Engineer: The site on this Pseudoalteromonas glutaredoxin family protein mixes a helix bearing both charged and hydrophobic side chains with loops rich in glutamate. How does a nanobody cover the greasy parts while giving the charges suitable partners?

Target: MSNLESSLRVELFYKEYCPFCKMVVKYINHQELNVELRETSLVSEYNEELVKEGGKKQVPCLKIIQAGNKTKWLYESMDIITYLKKHAAKLKLVE

Starting nanobody: DVQLQASGGGSVQAGGSLRLSCVASQNIPRNTQMGWYRQVPGSQRERVALIVGLLTFYAGSVEGRFTISRDNAKNSIYLQMNNLKPEDSAVYYCRARAGRFYWGQGTQVTVSS

Computed backbone of the complex, before any changes:
């Protein structure tokens, strides 16, 4: 296991018209967090991945990729925001 | 690499309006985060407005007065600034996030009372 601090990646699966998604996207942008945004209405592969790997066709959902390609799927907008707050230092964009 | 060119700054009396433009050097995907920031000498850049797809977000100090918009055919974003106040005076920068942050050159906005 290499550098754990440098290997945390997060991806948000979302839809533009979803109010709970807008709340999470607003938080990400205001805190300038390094979160890849995957809009599931435009790219069917994102929706398929969410259902098959995440287990639910529900957005917003945060895909959390840790060292060793360990993946967690976190549903519910408030749980996602809580997670992002806890890990903000690791996810802060610095450039 | 993305290059951004901001323009439209100038001098205006309080209560006036200005429209800033920011043109990207290449096609920018629709859900790329873009935005406007401003900076007064000696201070940090502050976020003014952001656009991500159809979603827009504003600083509280400009909400209701400023409007961010995007024209994908022209690879541009705009900032319509109405009812300008002296505290809006700053150098305005556009920014795009495309794997990393790309900044445009600043355009000066000066609002006199």

Analyst: Substitutions let us examine that position by position. All structures and binding effects here are computed estimates, with no experimental test behind them. Numbering runs sequentially along each chain, without an antibody scheme. Each mutant is compared with the parent sequence, meaning the best design up to that point.

Engineer: Take L55->M in the binder's CDR2. The leucine rests against K22 and V25 on the target helix.

Analyst: Predicted binding is much stronger, and this mutant becomes the parent sequence. Methionine keeps those contacts and also reaches the target's Y14, E16 and C21. Elsewhere, the backbone of binder T56 gains a hydrogen bond to target K22, and binder R97 forms a salt bridge with target E32. The longer, unbranched side chain probably fits along a surface that leucine only partly covers.

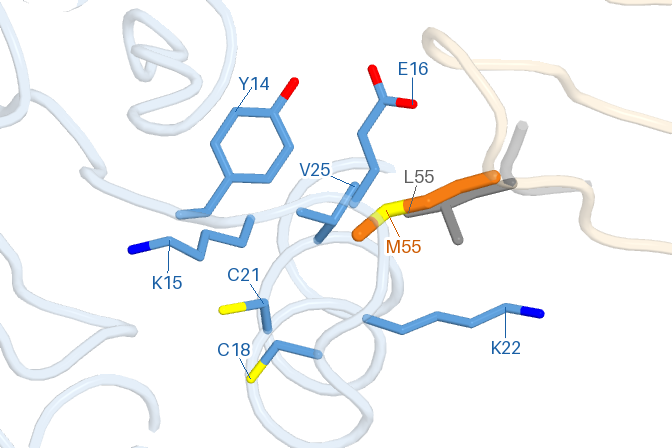
L55->M near target Y14, E16, C21, K22 and V25, with the old side chain in gray, the new one in orange and target residues in blue. Throughout, dashed lines are the polar contacts of just the one model drawn; the text goes by what most predictions agree on, which may be fewer bonds.

Engineer: What about R95->Y in CDR3? That arginine makes a salt bridge with target E32.

Analyst: Predicted binding is much weaker. The mutant has no reliably modelled placement, so its contacts cannot be read. Tyrosine cannot supply a positive charge, which suggests that the pairing with E32 helps anchor the binder.

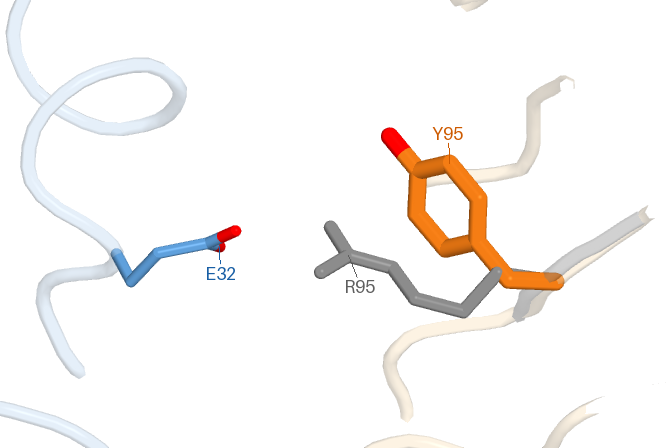
R95->Y near target E32, with the mutant laid onto the earlier design's pose.

Engineer: In CDR1, R30 pairs with target E16. How does R30->K fare?

Analyst: It gives much weaker predicted binding. Lysine holds no lasting contact with the target. The binder also loses the T56 hydrogen bond to K22, the R97 salt bridge to E32 and the contact of F101 with E32. The charge is unchanged, so arginine's reach and broad guanidinium group are probably what matter.

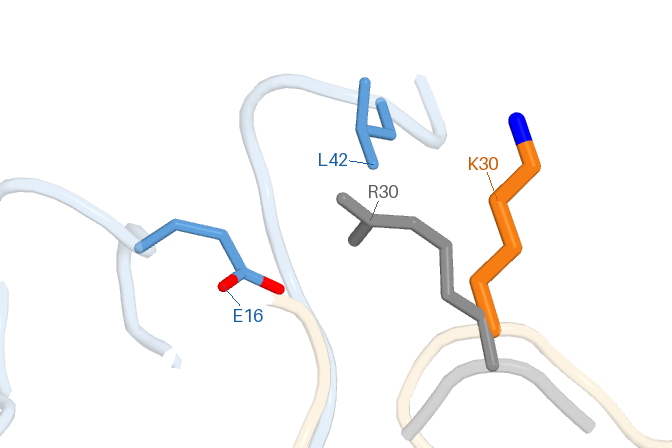
R30->K with target E16 and L42.

Engineer: A98, in CDR3, has no consistent contact with the target. What does A98->D do?

Analyst: Predicted binding is stronger, and the substitution joins M55 in the parent sequence. The aspartate has no consistent target contact either. Binder W103 gains a hydrogen bond to target E95, while binder L54 loses contact with target Y17. An indirect effect on the shape of CDR3 is possible, but the contacts do not establish a cause.

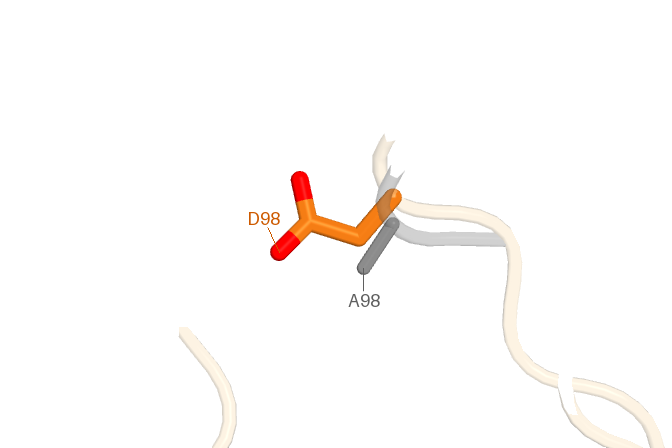
A98->D, with no target residue close enough to be drawn.

Engineer: With D98 in place, R30 still pairs with target E16. What does R30->K give in this background?

Analyst: Here predicted binding is weaker. Lysine again fails to hold the salt bridge, though this time the other contacts survive. That points to the E16 pairing itself as a likely contributor.

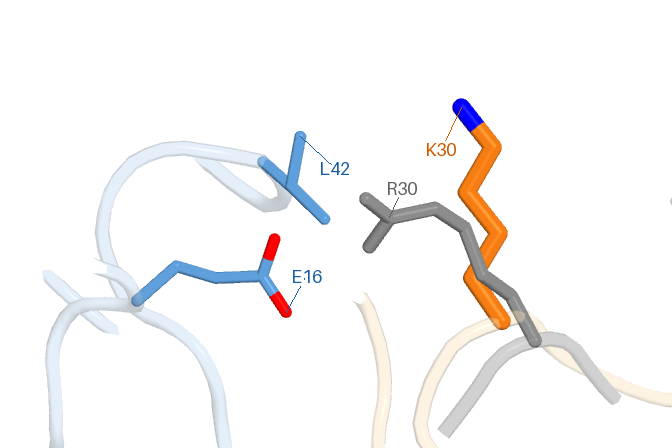
R30->K in the D98 background, with target E16 and L42.

Engineer: F57 in CDR2 lies against the target helix at K22, V25 and K26. What happens with F57->M?

Analyst: The mutant is predicted to bind much more weakly, and its position on the target is uncertain. A flat, rigid ring may cover the valine and the hydrocarbon stems of the lysines in a way that a flexible chain cannot.

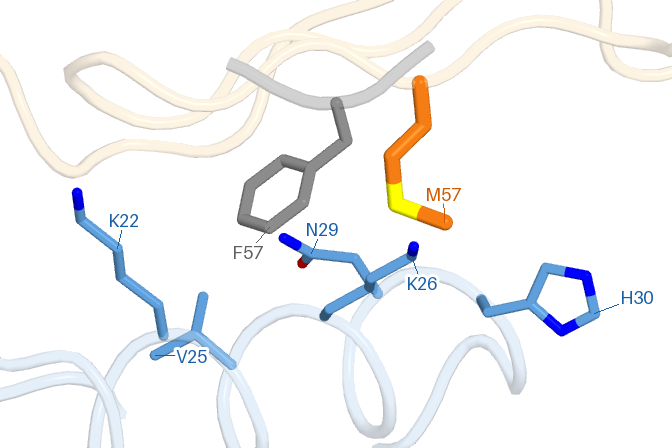
F57->M with target K22, V25, K26, N29 and H30.

Engineer: Consider F101->Y in CDR3. The phenylalanine touches target E32 and the tail residues L93, V94 and E95.

Analyst: Predicted binding comes out weaker. Tyrosine adds a hydrogen bond to E32 but loses contact with V94. Binder R47 loses its hydrogen bond to the backbone of target H30, and binder R97 trades its bond to target N29 for one to the backbone of target L33. The hydroxyl seems to disturb an existing polar network by more than its new bond repays.

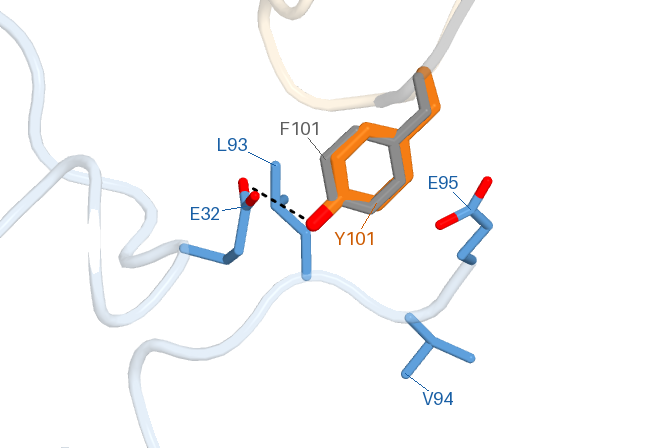
F101->Y with target E32, L93, V94 and E95.

Engineer: T56 in CDR2 hydrogen-bonds to target K22 through its backbone. And T56->Y?

Analyst: That makes predicted binding weaker. The backbone bond remains and the ring finds no target partner, so the contacts do not explain the loss. Threonine may simply support the loop's shape better.

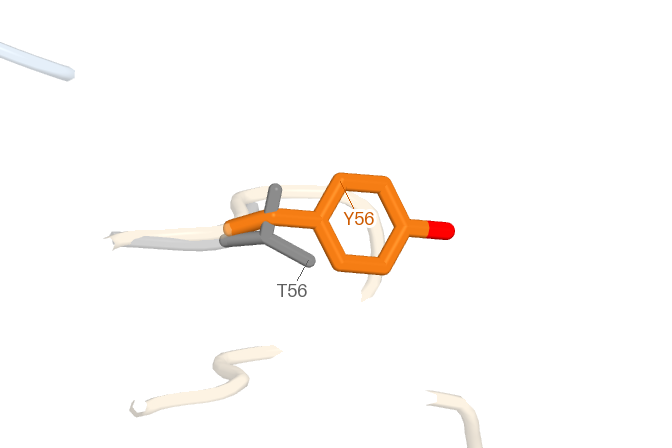
T56->Y, with no target residue close enough to be drawn.

Engineer: R30->D reverses the charge on the binder residue that pairs with target E16. What follows?

Analyst: Weaker predicted binding. Aspartate does not engage the target, although binder L54 regains contact with target Y17. A short acidic side chain cannot pair with glutamate, so the missing salt bridge is the likely cost, as with lysine.

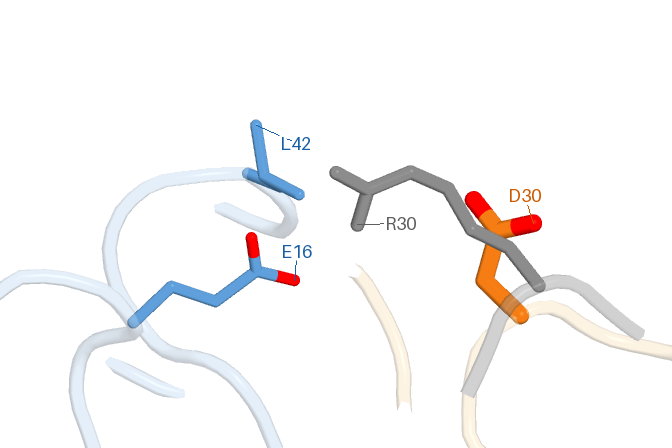
R30->D with target E16 and L42.

Engineer: Q33 in CDR1 sits against target N29 and hydrogen-bonds to it. What about Q33->R?

Analyst: Predicted binding is far weaker. Arginine still bonds to N29, adds a hydrogen bond to the backbone of target V35 and touches target L37. Meanwhile, binder R97 shifts its hydrogen bond from N29 to the backbone of target L33. A bulky cation may crowd this spot and displace R97, despite making contacts of its own.

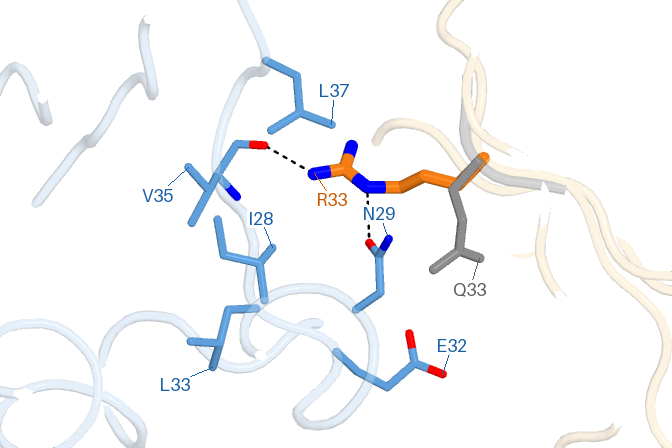
Q33->R with target I28, N29, E32, L33, V35 and L37.

Engineer: V52 in CDR2 only grazes target Y14, N29 and L37. How does V52->H compare?

Analyst: It is much weaker in predicted binding. Histidine presses against L37, and binder L54 regains target Y17, but binder N31 loses its hydrogen bond to the L37 backbone. The space probably suits a small nonpolar residue, with a larger polar ring pushing CDR1 out of position.

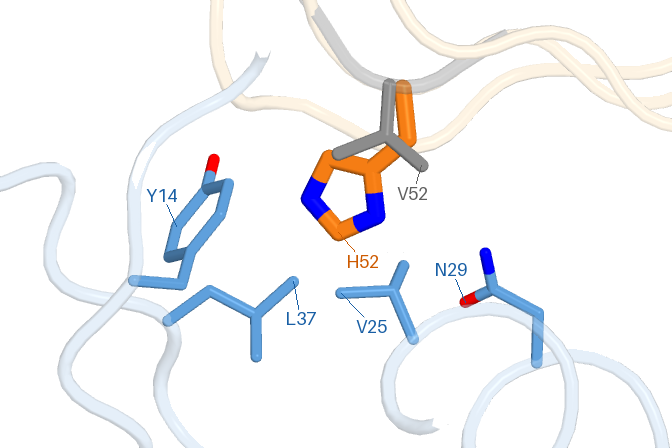
V52->H with target Y14, V25, N29 and L37.

Engineer: G53, also in CDR2, has just a glancing contact with target E16. What comes of G53->D?

Analyst: Predicted binding is essentially unchanged, so the parent sequence keeps glycine. Aspartate hydrogen-bonds to target Y14 and lies against both Y14 and E16, while binder R30 picks up target L42. Those gains may be cancelled by placing a negative charge beside E16.

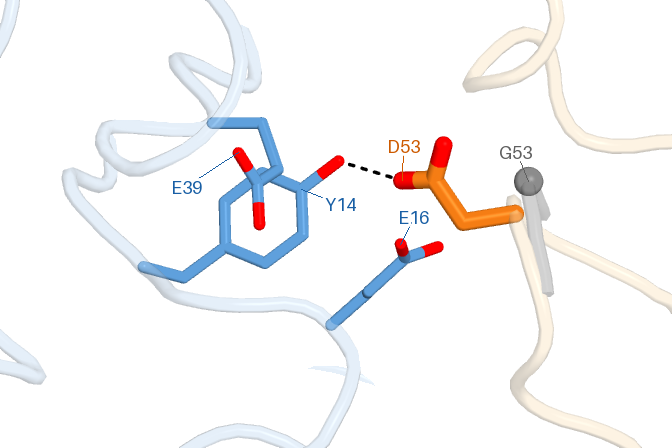
G53->D with target Y14, E16 and E39.

Engineer: Q33->P changes the glutamine that touches and hydrogen-bonds to target N29. What is the result?

Analyst: Predicted binding stays about the same, and the substitution is not carried forward. Proline only brushes target N29 and L37. However, binder R97 now leans on N29, binder N31 bonds to target Y14, and binder R30 touches target L42. Neighbors appear able to compensate for glutamine's hydrogen bond. Alongside the arginine mutant, this suggests that avoiding bulk or charge matters more here than keeping that bond.

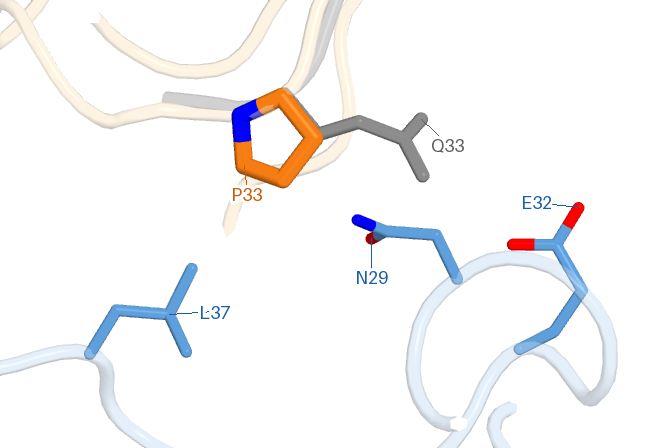
Q33->P with target N29, E32 and L37.

Engineer: What about F101->I, where the binder's ring meets target E32, L93, V94 and E95?

Analyst: The prediction is for weaker binding. Isoleucine keeps L93 and E95 but misses E32 and V94. The hydrogen bonds from binder R47 to the target H30 backbone and from binder W103 to target E95 also go, while binder L54 regains target Y17. With the tyrosine result, this suggests a preference for a full aromatic ring without a polar tip.

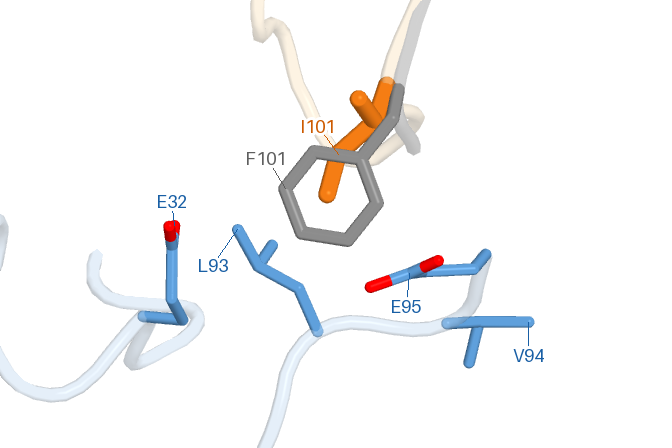
F101->I with target E32, L93, V94 and E95.

Engineer: And F57->L, at the ring that covers target K22, V25 and K26?

Analyst: Predicted binding is much weaker, with no dependable binding orientation to inspect. Since neither leucine nor methionine stands in for phenylalanine, hydrophobicity alone seems insufficient. The ring's breadth and shape probably count.

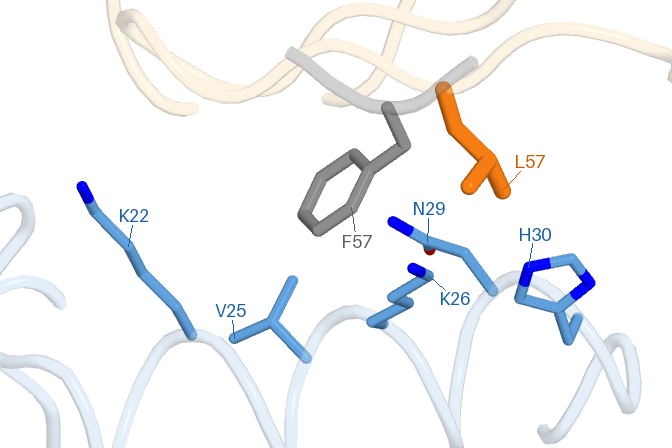
F57->L with target K22, V25, K26, N29 and H30.

Engineer: R30->S puts a small, neutral residue in place of the arginine that pairs with target E16. How does it do?

Analyst: This mutant has weaker predicted binding. Serine makes no persistent target contact, and binder L54 touches target Y17 again. Lysine, aspartate and serine all lose the salt bridge, which suggests that it depends on arginine's combination of charge, length and geometry.

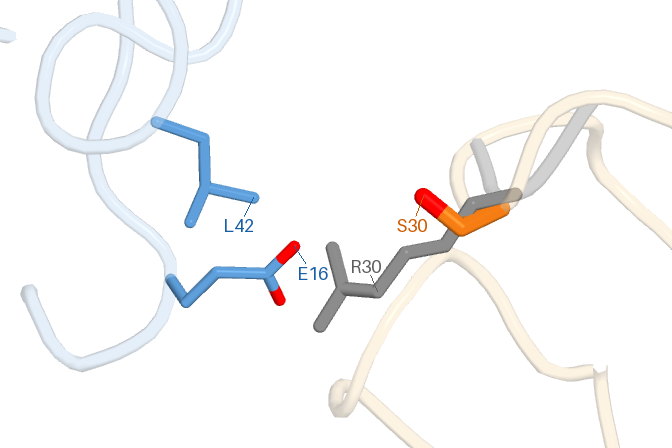
R30->S with target E16 and L42.

Engineer: Which design is best overall?

Analyst: The one carrying L55->M and A98->D. Its predicted binding is much stronger than that of the starting nanobody, and its interface is modelled with confidence.

Final nanobody: DVQLQASGGGSVQAGGSLRLSCVASQNIPRNTQMGWYRQVPGSQRERVALIVGLMTFYAGSVEGRFTISRDNAKNSIYLQMNNLKPEDSAVYYCRARDGRFYWGQGTQVTVSS

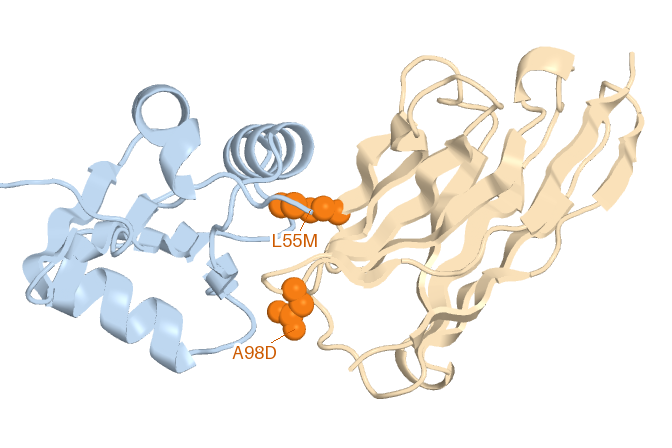
The whole final complex, with the target in pale blue, the binder in pale orange and the side chains that differ from the start as orange spheres.

Engineer: So what does this target want from a binder?

Analyst: The predictions favor hydrophobic side chains of particular shapes. Binder M55 reaches from the target helix to Y14 and E16, F57 covers target K22, V25 and K26, and F101 spans target E32 and the tail. They also favor arginine opposite the target's glutamates, with binder R30 at E16 and binder R95 at E32. Binder Y37, R47 and R97 complete the modelled network around E32, though their individual contributions are untested. Aspartate at binder 98 and threonine at 56 are preferred for reasons that remain unclear.

The predictions argue against replacing R30 or R95, swapping either phenylalanine for an aliphatic residue, adding a hydroxyl at binder 101, or putting bulky polar groups at binder 33 and 52. An acid beside target E16 brings no net predicted gain. A new hydrogen bond is worth pursuing only if the surrounding contacts and charges can accommodate it.